The target was threonine-phosphate decarboxylase from Pseudomonadota, possibly just one domain of it.

Target sequence (residues unprefixed): MLADRPAQHLQRQRLLIDSARLQQLLTVNGLEPSGGCALFQRVELANAAQLHGFLAERGVLVRLFNTPPGIRFGLPADEPGWQRLARGLSDFQQRYK

Starting antibody Fv (heavy chain H:, light chain L:, each numbered sequentially): VH: QVQLVQSGAEVKKPGSSVKVSCKASGGDFDILIPSWVRQAPGQGLEWMGGILPEFDIINYAQKFQGRVTITADESSAYMELSSLRSEDTAVYYCATTSLEPGLNGLAYWGQGTLVTVSS VL: DIQMTQSPSTLSASVGDRVTITCRASQNIKKNLAWYQQKPGKAPNLLIYKASNLHTGVPSRFSGSGSGTEFTLTISSLQPDDLATYYCQQEGSHKTFGQGTKVEVK

All structures and outcomes here were predicted by computer, and none was tested experimentally.

The first variant combined H:T97->V and H:L103->S in CDR-H3, where the threonine grazed Q24 and the leucine had no steady contact. Predicted affinity was lower. The valine packed against Q24 and the serine's backbone hydrogen-bonded to Q23, so the contacts did not explain the drop.

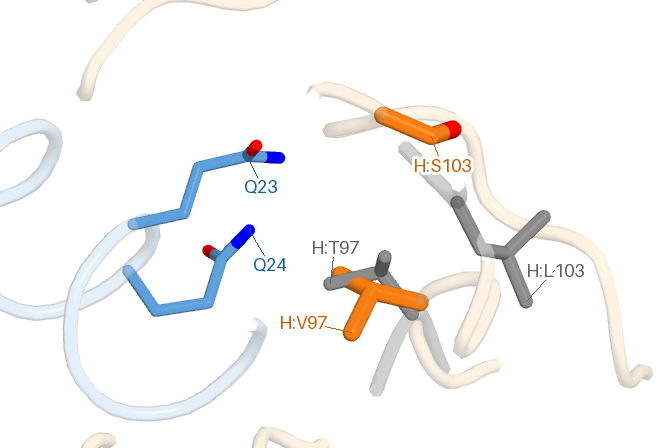
H:T97->V and H:L103->S near Q23 and Q24, with old side chains gray, new ones orange and target residues blue. Dashes in these pictures mark polar contacts in a single prediction; the text goes by what most predictions agree on, which may be fewer bonds.

Next, H:L103->S was paired with H:L99->I, at a CDR-H3 leucine resting on A20. Predicted affinity hardly moved, and the starting design remained the parent. The isoleucine still covered A20. H:N104 traded its hydrogen bond to Q24 for one to T27, and L:N32 lost its bond to E32, so gains and losses may have cancelled.

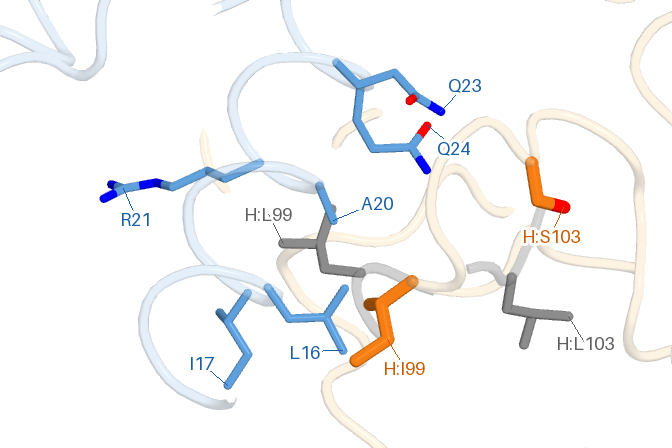
H:L99->I and H:L103->S with A20, Q23 and Q24.

H:I33->D and L:N32->I changed a CDR-H1 isoleucine packed on Q24 and a CDR-L1 asparagine hydrogen-bonded to E32. Predicted affinity was much lower, with no reliable binding pose. Either could have been responsible: aspartate put a charge at a packing position, and isoleucine's side chain cannot hydrogen-bond.

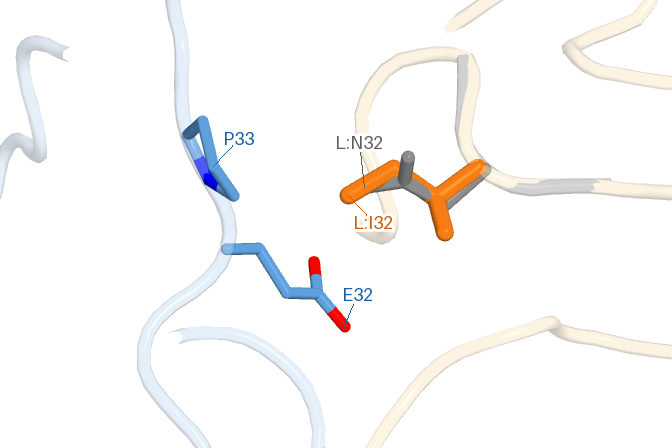
L:N32->I beside E32 and P33.

H:F55->E replaced the CDR-H2 ring that lay against L25, W82, Q83 and A86, while L:G92->S altered a CDR-L3 glycine brushing T27 and E32. The result was far lower predicted affinity. The complex could not be placed with confidence, plausibly because a carboxylate suits that largely hydrophobic patch poorly, though the serine may have contributed.

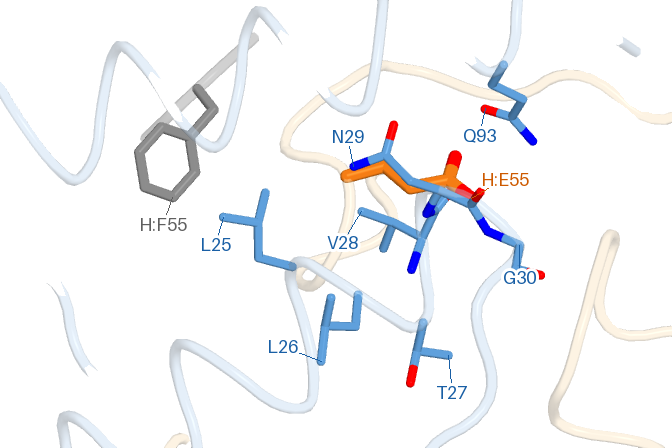
H:F55->E with target residues including L25, V28 and N29.

H:L99->I returned at the A20 contact, this time with H:D28->T at a CDR-H1 position that made no steady contact. Predicted affinity was higher, and this variant became the parent. The isoleucine stayed on A20 and the threonine remained off the target, but H:I31 now packed on R21, H:I33 on V28 and H:L52 on Q24. This broader packing may have outweighed the lost hydrogen bonds from H:N104 to Q24 and L:N32 to E32. Neither substitution was tested alone.

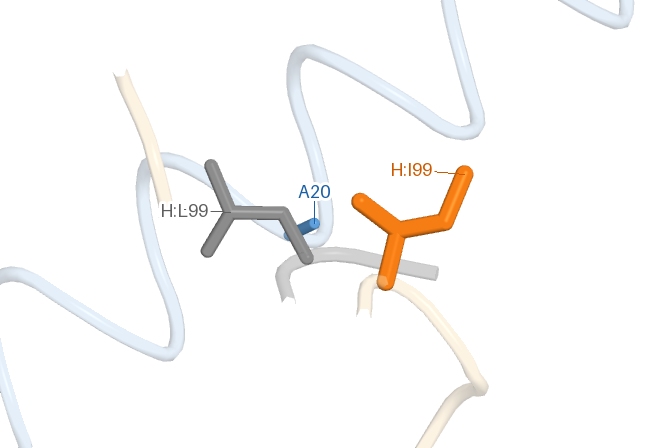
H:L99->I next to A20.

In this parent, the backbone of H:L103 hydrogen-bonded to Q23 and L:N32 packed on E32. With H:L103->S and L:N32->R, predicted affinity fell sharply. No dependable pose emerged to show why, although arginine is much longer than asparagine and may have been hard to accommodate.

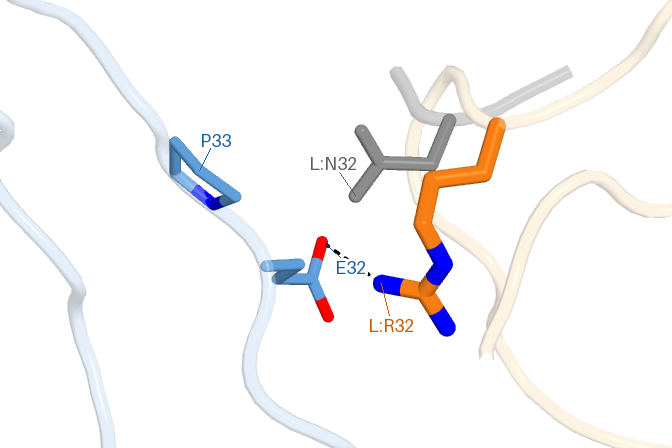
L:N32->R near E32 and P33.

L:N32->R, at the same E32 contact, was then combined with H:T97->V at the threonine skimming Q24. Predicted affinity was much lower. The arginine formed a salt bridge with E32, but H:I31 and H:E54 lost their packing on R21, and H:L52 its packing on Q24. The new charge pair may have come at the expense of the heavy chain's fit.

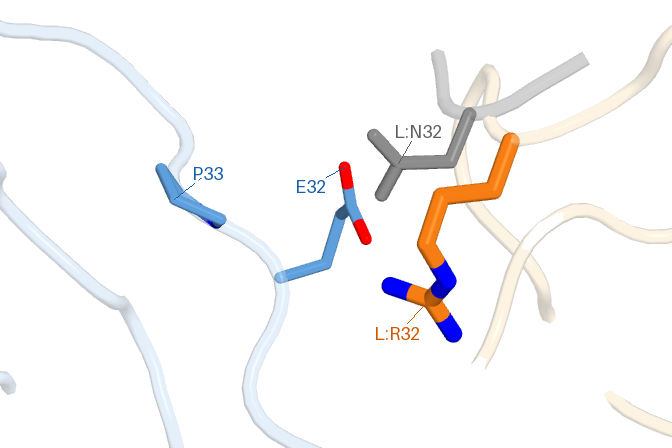
L:N32->R shown with E32 and P33.

H:I57->V shortened a CDR-H2 side chain on V28, and H:G102->A added a methyl group to a CDR-H3 glycine whose backbone bonded to Q23. A large fall in predicted affinity followed. The valine still reached V28, but the alanine lost the Q23 bond and only brushed A20. CDR-H3 gained packing on I17 and R21 while H:I31 lost it, and H:I33 left V28, suggesting an unfavorable shift of the loops.

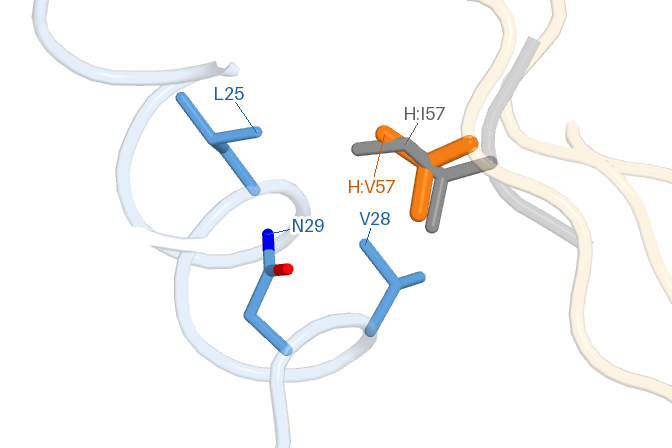
H:I57->V among L25, V28 and N29.

H:I99->Y enlarged the residue on A20, alongside L:S93->A at a CDR-L3 serine that packed on V28 and bonded to E32 through its backbone. Predicted affinity was about the same, and the parent was kept. The tyrosine spread across A20, R21 and Q24, and the alanine retained only V28. H:I31 lost I17 and R21, and H:L103 lost Q23, so the ring seemed to redistribute contact without a net benefit.

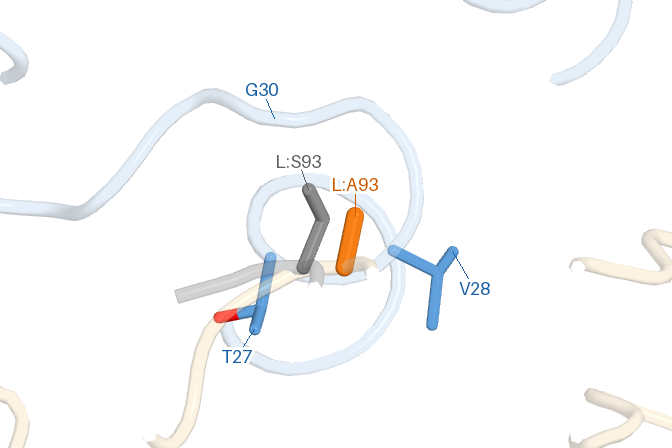
L:S93->A beside T27, V28 and G30.

H:E54->V changed a CDR-H2 glutamate that formed a salt bridge with R21 but also sat near the like-charged E79. It came with H:T97->P, at the light Q24 contact. Predicted affinity dropped steeply, and no pose was convincing. Losing the salt bridge may have cost more than relieving the repulsion gained, or proline may have distorted the base of CDR-H3.

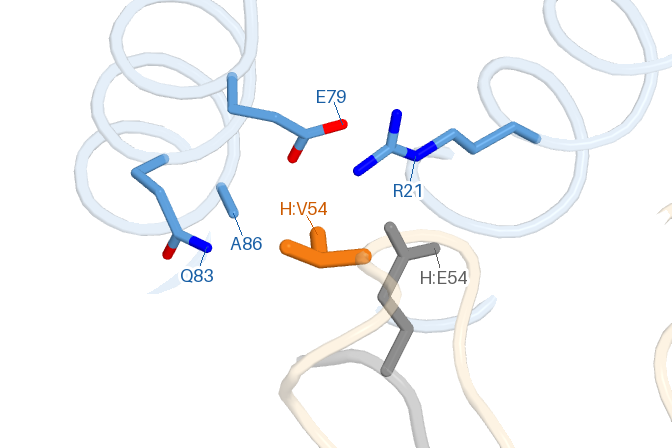
H:E54->V with R21, E79, Q83 and A86.

H:I33->T and H:T97->V swapped polar and nonpolar side chains around Q24, which the isoleucine packed against (along with V28) and the threonine only grazed. Predicted affinity rose, and both substitutions passed into a new parent. H:T33 hydrogen-bonded to Q24, H:V97 packed against it, and H:N104 regained its bond to it. Glutamine has a polar tip on a nonpolar stem, and this arrangement probably served both.

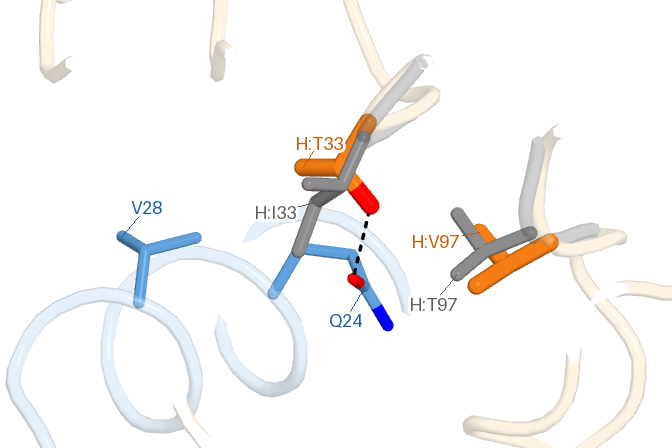
H:I33->T and H:T97->V around Q24 and V28.

H:L103->S and L:N32->R were tried on this parent, where the old residues still bonded to Q23 and packed on E32, respectively. Predicted affinity came out far lower. The Q23 backbone bond survived and the arginine made a salt bridge with E32, but L:K50 in CDR-L2 lost its bond to the P33 backbone. Arginine had now accompanied large losses with different partner substitutions, suggesting a poor fit despite its complementary charge.

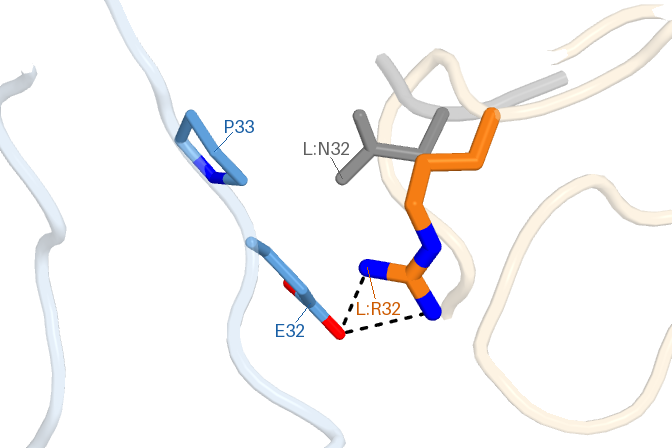
L:N32->R alongside E32 and P33.

H:T33->I reverted the threonine bonded to Q24, together with H:L103->S at the Q23 backbone contact. The variant had much lower predicted affinity. The serine kept the backbone bond, while the isoleucine could only pack on Q24. That pointed to the value of the threonine's hydroxyl, though the serine, which never appeared in an improved variant, may have shared the blame.

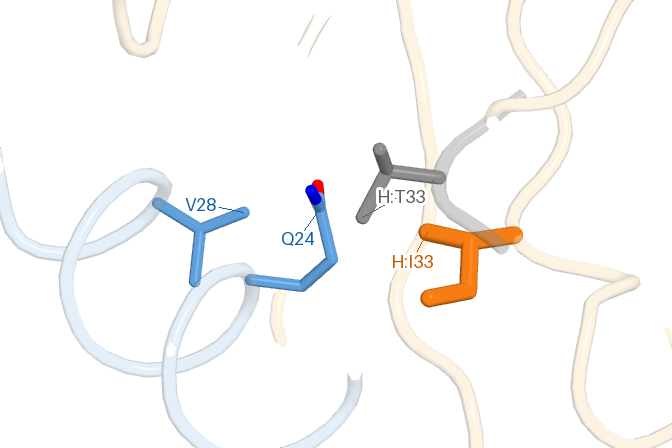
H:T33->I near Q24 and V28.

H:I31->L changed a CDR-H1 residue packed on I17 and R21, and H:N104->Y replaced a CDR-H3 asparagine hydrogen-bonded to Q23, Q24 and T27. Predicted affinity was far below the parent's. The leucine preserved its contacts, but the tyrosine merely brushed Q23 and P33, and H:V97 stopped packing on Q24. The likelier cause was a ring too bulky to maintain the small amide's hydrogen-bond network.

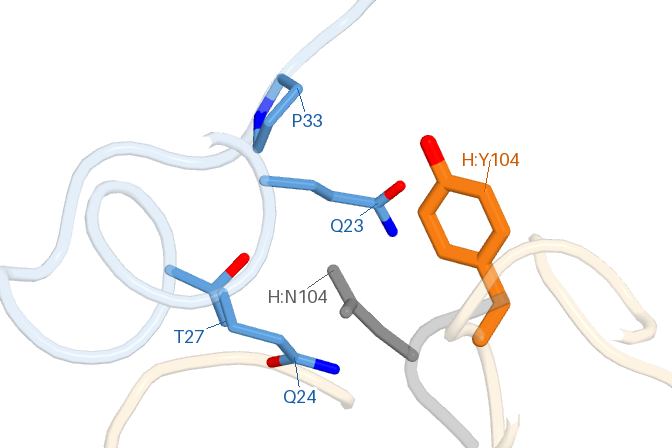
H:N104->Y with Q23, Q24, T27 and P33.

H:G102->R and H:L103->N altered neighboring CDR-H3 residues whose backbones both bonded to Q23. Predicted affinity was essentially unchanged, so the parent stayed. The arginine kept its Q23 bond, packed on G35 and G36, and hydrogen-bonded to Q41 and the G35 backbone. The asparagine lost its Q23 bond, perhaps offsetting those gains. Position H:102 therefore did not seem to require glycine.

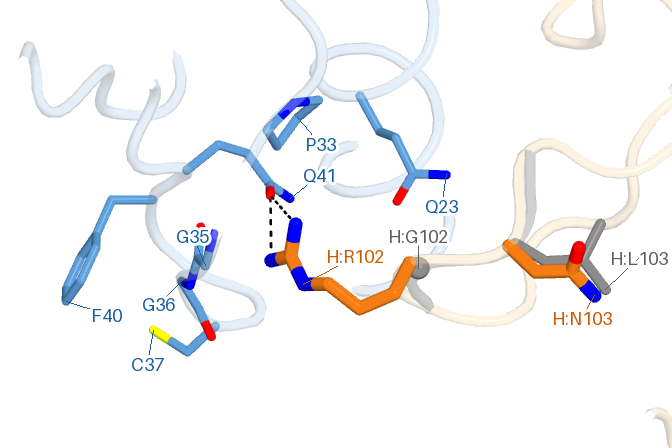
H:G102->R and H:L103->N with Q23, G35, G36 and Q41.

H:F55->Y added a hydroxyl to the ring on L25, W82, Q83 and A86, while L:S93->G removed a side chain from V28. Predicted affinity was much lower, and the pose became uncertain. The hydroxyl may have been unwelcome in that patch, or glycine may have loosened CDR-L3.

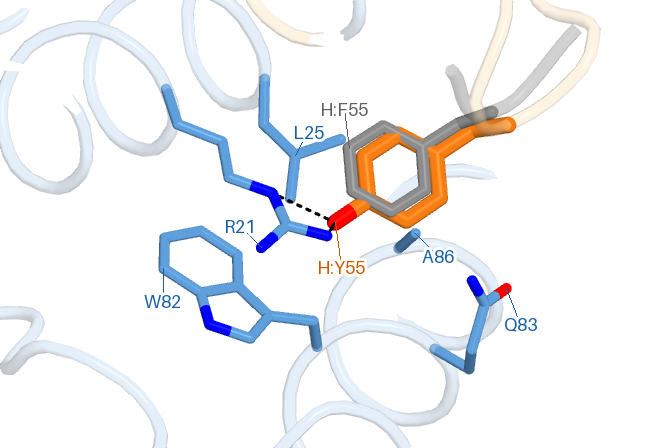
H:F55->Y among R21, L25, W82, Q83 and A86.

The best design overall carried H:D28->T, H:I33->T, H:T97->V and H:L99->I. Its predicted affinity was far higher than the starting design's, with moderate confidence in the modelled interface.

Final sequence: VH: QVQLVQSGAEVKKPGSSVKVSCKASGGTFDILTPSWVRQAPGQGLEWMGGILPEFDIINYAQKFQGRVTITADESSAYMELSSLRSEDTAVYYCATVSIEPGLNGLAYWGQGTLVTVSS VL: DIQMTQSPSTLSASVGDRVTITCRASQNIKKNLAWYQQKPGKAPNLLIYKASNLHTGVPSRFSGSGSGTEFTLTISSLQPDDLATYYCQQEGSHKTFGQGTKVEVK

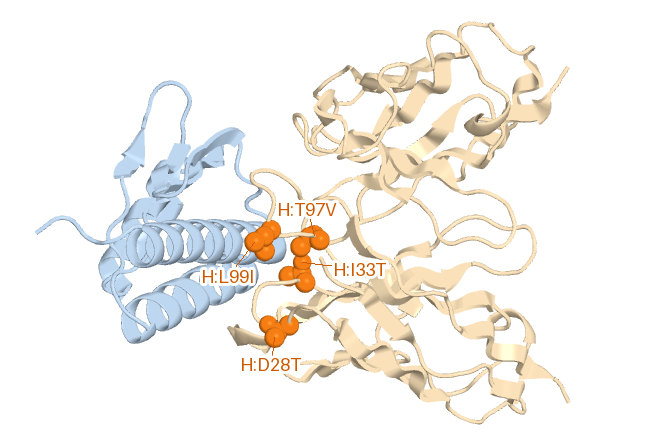
The final complex, with the target pale blue, the binder pale orange and side chains that differ from the start as orange spheres.

The predictions favored a binder built around the target helix running from L16 to N29. At Q24 they preferred small polar partners, threonine at H:33 and asparagine at H:104, with valine at H:97 packing alongside. Branched hydrophobic residues covered the rest: H:I99 on L16 and A20, H:I31 on I17 and R21, and H:L52 and H:I57 on V28. The best design also kept phenylalanine at H:55 against L25 and W82, glutamate at H:54 opposite R21, and CDR-H3 backbone bonds to Q23.

Because substitutions came in pairs, the warnings are less certain individually. The predictions argued against a charge or hydroxyl at H:55, aspartate at H:33, a bulky ring at H:104, serine at H:103, and replacing L:N32 with arginine or isoleucine. They favored preserving the fit around Q24 and R21 over reaching for new contacts at the edge of the site.